Biochemist: The target is a SLAP domain-containing protein from Allobacillus.

Target sequence: MKVILSIAVGGNKVQQLLYHSAWNKQVDSTLDQQIQKAYIQTRDDEDQVIVPLRQAVNHKGDYLLTVLLHNRKQQTLNLSTVHLSVSSPNFKANQQQFSSAEWSIAPMTSAPWTFIFSQANYSGELTDDVSNLTIDITSFESN

Starting minibinder: MEELLRRYKDGLNAFFDEFPNASEDEIEQLADQLYVNMKGLFPEVSRDEFYRVFLQAKEEVLKERS

Here is the predicted structure of the unmutated complex.
């Protein structure tokens, strides 16, 4: 597992890429490369907050959406109240209340994360291709 | 299979080091995080087997940390 740190010059803080500790140990090399590429491509675009990377369905039929999240604020981003709308031509998902308050992203930090949509909150056909997804994220809480 | 178990245990230990009082729901969400992260490393392992091995890893880690 590799952590990419940005070097601050003259005391100016810059965005950094840090994996959550449980992620840090256990990421396959293909996903790790996808995360690092997405980070480099989107790090400087302040309007880009969320970048889709991978999707799957778990053993219970829940939809799993893996993204790169950019917290561009000077405050910790709490994931507990996030609302996501996800759509493509043949697929839609819409959910609130994804995680507990213990899941958070440090200030000026980008991190990968998987959002879990319950079976009732999505419909349609999944593909391996996330490039056609439109994601609208409409709620953040900072602590 | 032994490698998957080891990787799951490493992830669970890192998780519990940060969140020692995590709820059962939070541990189940970790299972989904790690499934997506590792499914590409073990292409011959079925989805159900990934989750079975995670449960084994969780039981072993909790026993070792108690």
């Amino acid at each position: 597992m590799k952590v990419i740190l940005s070097i601050a010059v003259g005391g100016n803080k810059v965005q950094q890429l840090l994996y959550h500790s449980a992620w840090n140990k256990q990421v396959d090399s293909t996903l790790d490369q996808q995360i690092q590429k997405a980070y480099i491509q989107t790090r400087d675009d302040e309007d880009q907050v969320i970048v889709p990377l991978r999707q799957a369905v778990n053993h219970k039929g829940d939809y799993l959406l893996t993204v790169l999240l950019h917290n561009r604020k000077q405050q910790t981003l709490n994931l507990s109240t996030v609302h996501l709308s996800v759509s493509s031509p043949n697929f839609k998902a819409n959910q609130q209340q994804f995680s507990s308050a213990e899941w958070s992203i440090a200030p000026m930090t980008s991190a990968p994360w998987t959002f879990i949509f319950s079976q009732a909150n999505y419909s349609g056909e999944l593909t391996d291709d996330v490039s056609n997804l439109t994601i609208d994220i409409t709620s953040f809480e900072s602590n | 299979m032994e490698e998957l178990l080891r990787r799951y245990k490493d992830g669970l230990n890192a998780f519990f080091d940060e969140f020692p009082n995590a709820s059962e729901d939070e541990i189940e969400q970790l299972a989904d995080q790690l499934y997506v992260n590792m499914k590409g490393l073990f292409p011959e392992v079925s989805r159900d087997e990934f989750y079975r091995v995670f449960l084994q890893a969780k039981e072993e880690v909790l026993k070792e940390r108690s």

All structures and binding effects here are model predictions, so experiments might show something different.

The first step changes binder Leu41 to Val, in helix 2. What happens?

Structural biologist: Predicted binding is essentially unchanged, so the starting design remains the baseline. Both side chains rest against target Asp28, and neither hydrocarbon can complement its charge.

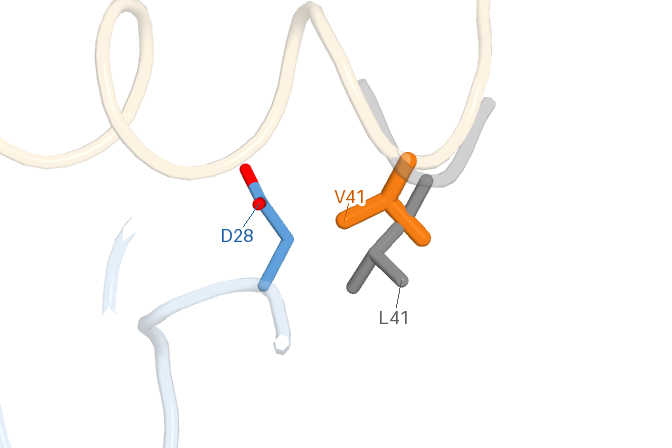
Binder Leu41 to Val beside target Asp28, with the old side chain gray, the new one orange and the target residue blue. These views use one predicted model apiece and draw its polar contacts as dashes; only those that persist from model to model count as bonds in the text.

Biochemist: What about Gly11 to Thr, in the binder's first helix?

Structural biologist: The modelled interaction gets weaker, and glycine stays. Gly11 only grazes target Ala22 and Gln26. Threonine contacts Gln26 and hydrogen-bonds to it, but the backbone of binder Arg7 loses its own bond to that residue. The added bulk may disturb a close fit.

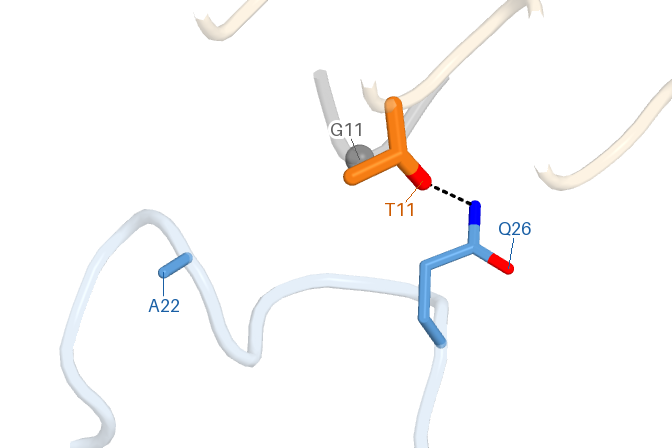
Binder Gly11 to Thr, with target Ala22 and Gln26.

Biochemist: And binder Lys39 to Asn, in helix 2?

Structural biologist: That is predicted to be harmless, though it brings no gain and isn't kept. Either residue merely brushes target Arg54, so little seems to depend on this side chain.

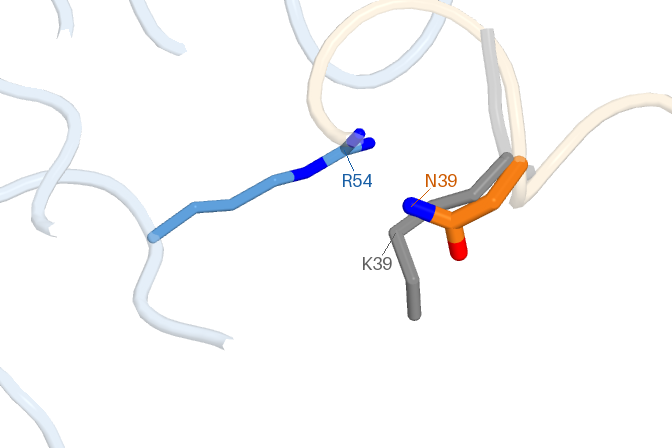
Binder Lys39 to Asn, with target Arg54.

Biochemist: Back in helix 1, how does Arg7 to Thr fare?

Structural biologist: Computed binding holds about level, and the baseline stands. Arg7 lies against target Gln26 and bonds to it through its own backbone, while threonine scarcely reaches target Lys25 and Gln26. The contacts don't explain why that loss is tolerated.

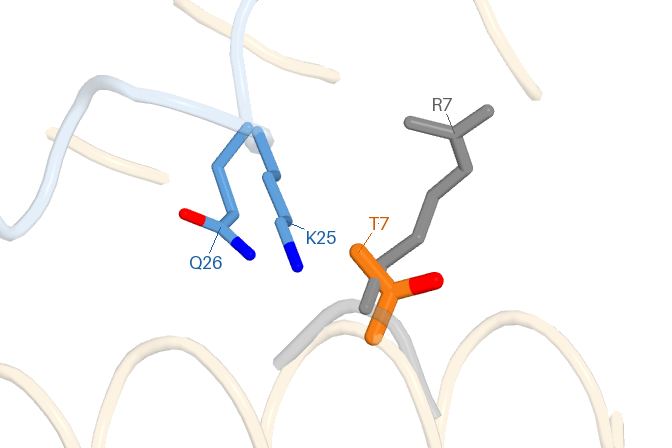
Binder Arg7 to Thr, near target Lys25 and Gln26.

Biochemist: What does binder Leu41 to Arg do?

Structural biologist: Predicted binding is improved, and Arg41 enters the baseline. Like leucine and valine, arginine touches target Asp28, but it brings a positive charge to that acidic loop residue. Electrostatic attraction is a plausible reason, although no salt bridge appears.

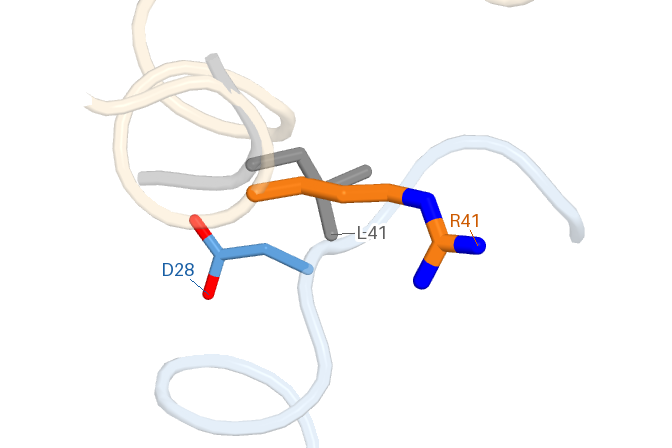
Binder Leu41 to Arg, beside target Asp28.

Biochemist: The next step is Arg47 to Asn, in binder helix 3.

Structural biologist: Computed binding goes up, so Asn47 is carried forward too. Both residues sit against target Asn58 and His59 and hydrogen-bond to the backbone of target Val57. Asparagine also bonds to the Asn58 backbone, suggesting that a short amide suits this strand. Contacts shift elsewhere as well, with binder Phe15 and Leu30 meeting target Trp23, so the benefit may not be purely local.

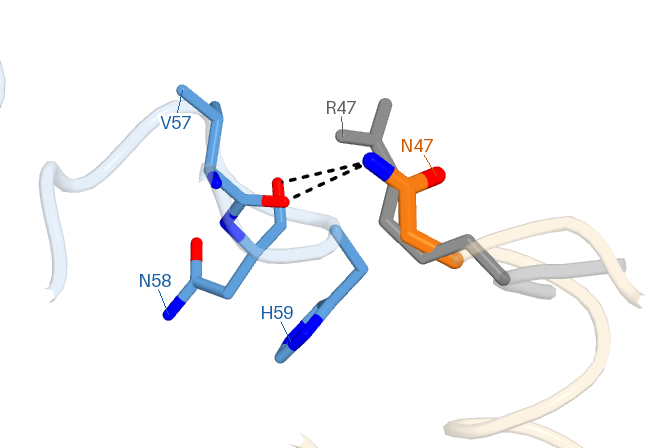
Binder Arg47 to Asn, with target Val57, Asn58 and His59.

Biochemist: What if the binder's first helix takes Phe15 to Tyr?

Structural biologist: That design is less likely to bind, by the model, and is set aside. Phenylalanine contacts target Trp23, whereas tyrosine meets target Ala22 instead. Accommodating the hydroxyl may pull the ring away from its aromatic partner.

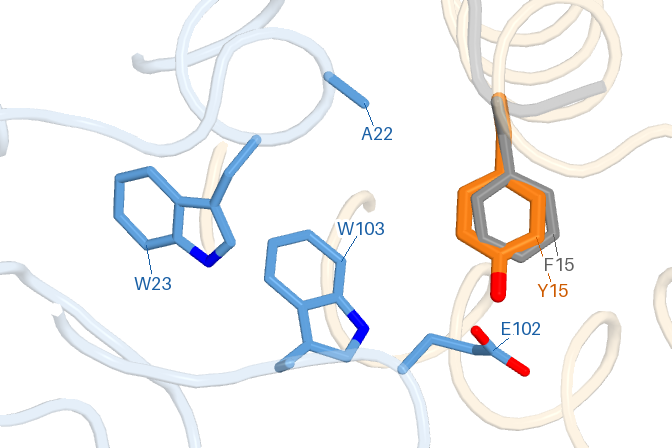
Binder Phe15 to Tyr, among target Ala22, Trp23, Glu102 and Trp103.

Biochemist: How about binder Arg7 to Asn?

Structural biologist: Predicted binding is sharply reduced, so arginine stays. In this baseline Arg7 lies along target Gln26 and hydrogen-bonds to it, while asparagine offers only a bond from its backbone. Binder Phe15, Leu30 and Gln33 also lose their packing against target Trp23. Since threonine was tolerated in the starting design, length alone is an unlikely cause. Asparagine's poor helix propensity or the changed baseline may matter.

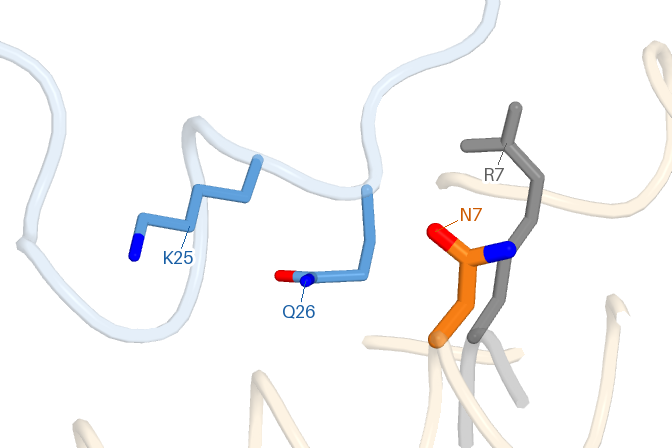
Binder Arg7 to Asn, near target Lys25 and Gln26.

Biochemist: In the middle of binder helix 2, what comes of Gln33 to Glu?

Structural biologist: Computed binding goes down, and the substitution is dropped. Glutamine hydrogen-bonds to both the backbone and the side chain of target Thr114. Glutamate still touches Thr114 and target Trp23, and bonds to the latter, but loses both Thr114 bonds. It lacks the amide's hydrogen-bond donor, and its charge may be costly to bury.

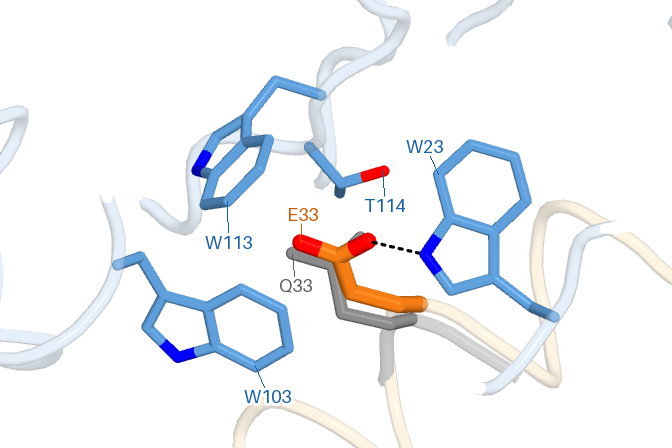
Binder Gln33 to Glu, with target Trp23, Trp103, Trp113 and Thr114.

Biochemist: Further along that helix, what about Gly40 to Asp?

Structural biologist: The modelled interaction gets much weaker, so Gly40 remains. The glycine backbone hydrogen-bonds to target Asp28. Aspartate gives up that bond and puts a negative charge beside Asp28. It does form a salt bridge with target Arg54, but that apparently cannot offset the repulsion and the lost backbone contact.

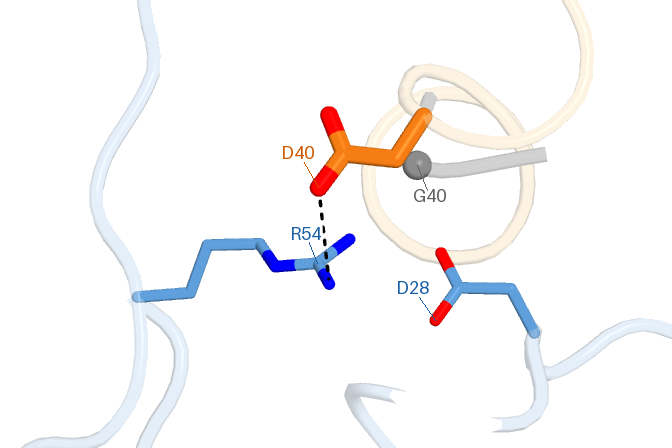
Binder Gly40 to Asp, with target Asp28 and Arg54.

Biochemist: And Leu30 to Val, also in binder helix 2?

Structural biologist: Predicted binding is about the same, and leucine is retained. Leu30 touches target Trp23, while valine touches target Trp103, and binder Phe15 makes the same switch. One hydrophobic contact with a tryptophan seems to stand in for another.

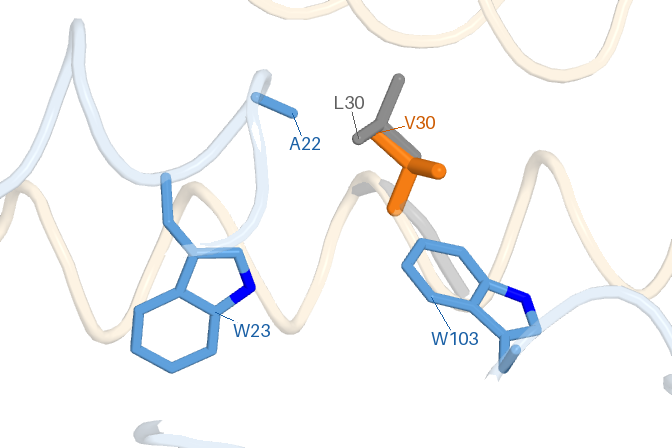
Binder Leu30 to Val, with target Ala22, Trp23 and Trp103.

Biochemist: What happens with Asn37 to Tyr, on the same helix?

Structural biologist: Computed binding hardly moves, so Asn37 stays. Both residues contact target Val27 and share a backbone-to-backbone hydrogen bond with target Asp28. Tyrosine loses a bond to the target's Lys25 backbone, but reaches its Trp23, Leu31 and Thr66 and hydrogen-bonds to its Thr114. Why these additions bring no benefit isn't clear from the contacts.

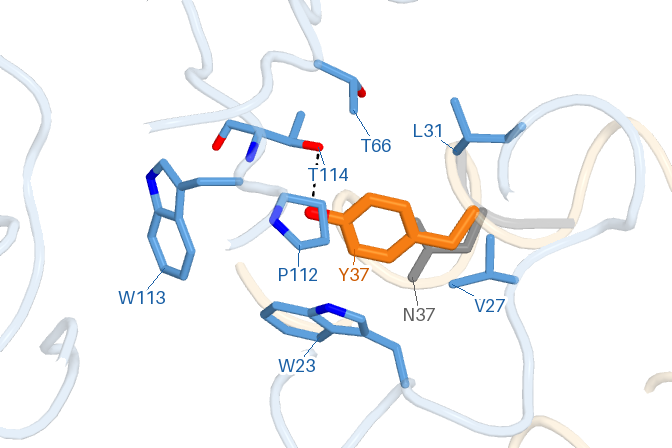
Binder Asn37 to Tyr, with target residues including Trp23, Val27, Leu31, Thr66 and Thr114.

Biochemist: What is the result of binder Phe15 to Asp?

Structural biologist: It is predicted to be very harmful and isn't kept. The ring that lay against target Trp23 is gone, and aspartate only skims target His20 and Ala22. Binder Leu30 and Gln33 lose their packing against Trp23 too. Together with the tyrosine result, this suggests the position needs a nonpolar side chain to hold that cluster together.

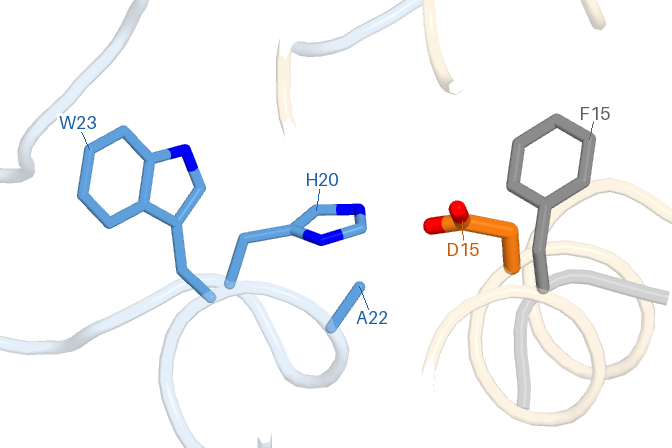
Binder Phe15 to Asp, near target His20, Ala22 and Trp23.

Biochemist: How does binder Gln33 to His turn out?

Structural biologist: The modelled interaction gets stronger, and His33 joins Arg41 and Asn47 in the baseline. Histidine keeps the contacts with target Trp23 and Thr114, including the bond to the Thr114 backbone. It loses the bond to that side chain but adds contact with target Trp113. A flat ring that can donate a hydrogen bond probably suits a site offering both tryptophans and an available backbone.

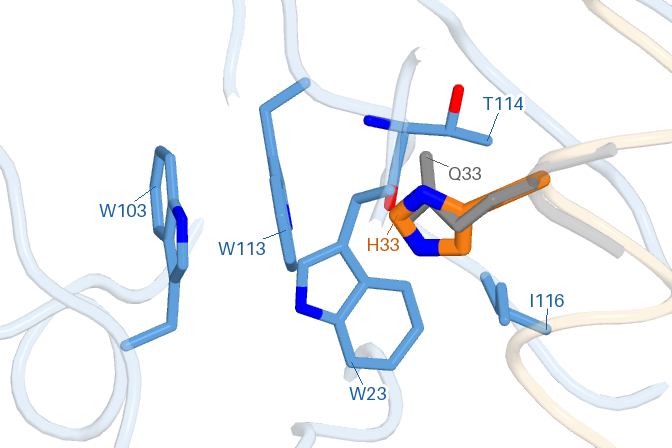
Binder Gln33 to His, among target Trp23, Trp103, Trp113, Thr114 and Ile116.

Biochemist: From there, what does His33 to Leu do?

Structural biologist: The design becomes far less likely to bind, by the model, so histidine stays. Leucine still meets target Trp23 and Trp113, but its side chain cannot hydrogen-bond to the Thr114 backbone. Glutamate lacks that bond too, while glutamine and histidine make it, which suggests it is central to this position.

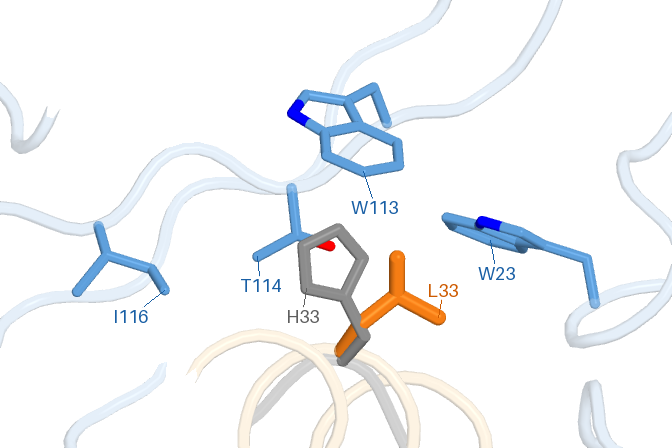
Binder His33 to Leu, with target Trp23, Trp113, Thr114 and Ile116.

Biochemist: And Tyr35 to His, nearby in binder helix 2?

Structural biologist: The substitution is predicted to be harmless, without earning a place in the baseline. Tyrosine leans on target Leu64, whereas histidine makes only glancing contact with target Val57, Asn58 and Leu64. The tyrosine contact seems to contribute little.

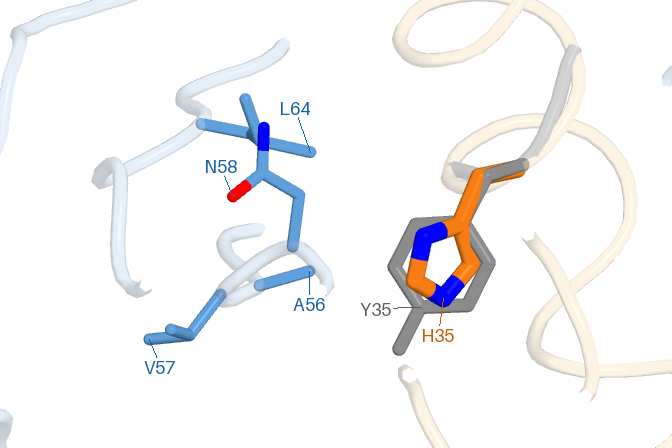
Binder Tyr35 to His, with target Ala56, Val57, Asn58 and Leu64.

Biochemist: What about Asn47 to Arg, restoring the binder's starting residue?

Structural biologist: Predicted binding is roughly unchanged, and Asn47 is retained. Arginine loses the bond to the target's Asn58 backbone, but keeps the one to Val57 and still touches Asn58 and His59. Elsewhere, binder Asp10 gains a salt bridge with target Lys25, which may compensate. Asparagine's earlier advantage therefore seems to depend on the rest of the design.

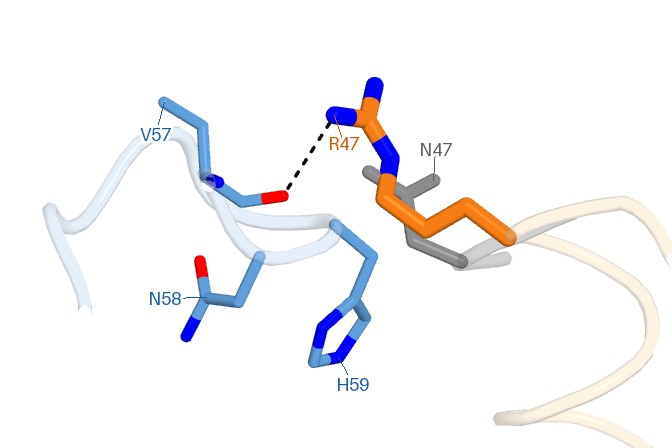
Binder Asn47 to Arg, with target Val57, Asn58 and His59.

Biochemist: Which design comes out best overall?

Structural biologist: The one combining Leu41 to Arg, Arg47 to Asn and Gln33 to His. Its predicted binding is greatly improved over the start, and its interface is modelled with confidence.

Final sequence: MEELLRRYKDGLNAFFDEFPNASEDEIEQLADHLYVNMKGRFPEVSNDEFYRVFLQAKEEVLKERS

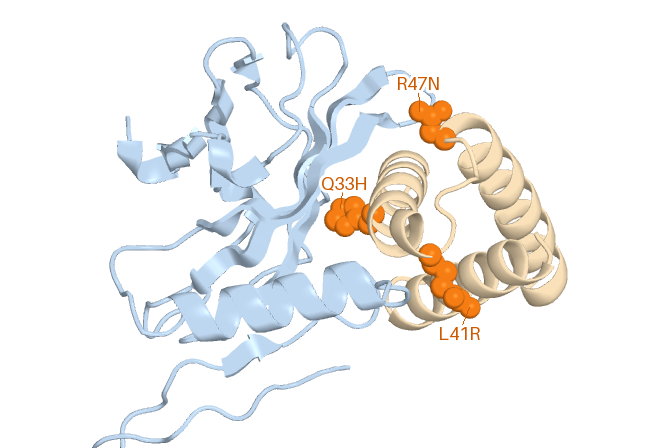
The whole final complex, with the target pale blue, the binder pale orange and the substituted side chains His33, Arg41 and Asn47 as orange spheres.

Biochemist: So what does this target want from a binder?

Structural biologist: The predictions favor a nonpolar cluster around target Trp23, with phenylalanine at binder position 15 and leucine or valine at 30. At 33 they favor a side chain that hydrogen-bonds to the target's Thr114 backbone, with histidine the best of those tried. Glycine is preferred at 11 and 40, though each is compared with only one alternative.

Arginine suits binder position 7, beside target Gln26. It also suits 41, perhaps through attraction to target Asp28, although Arg41 shows no close contact in the final complex. At 47, asparagine or arginine can bond to the target's backbone, with asparagine ahead in only one comparison. Positions 35, 37 and 39 tolerate the substitutions tried.

The predictions argue against tyrosine or glutamate where Phe15 and His33 respectively sit, and against threonine at 11. Above all, they disfavor aspartate at 15 or 40, asparagine at 7 and leucine at 33.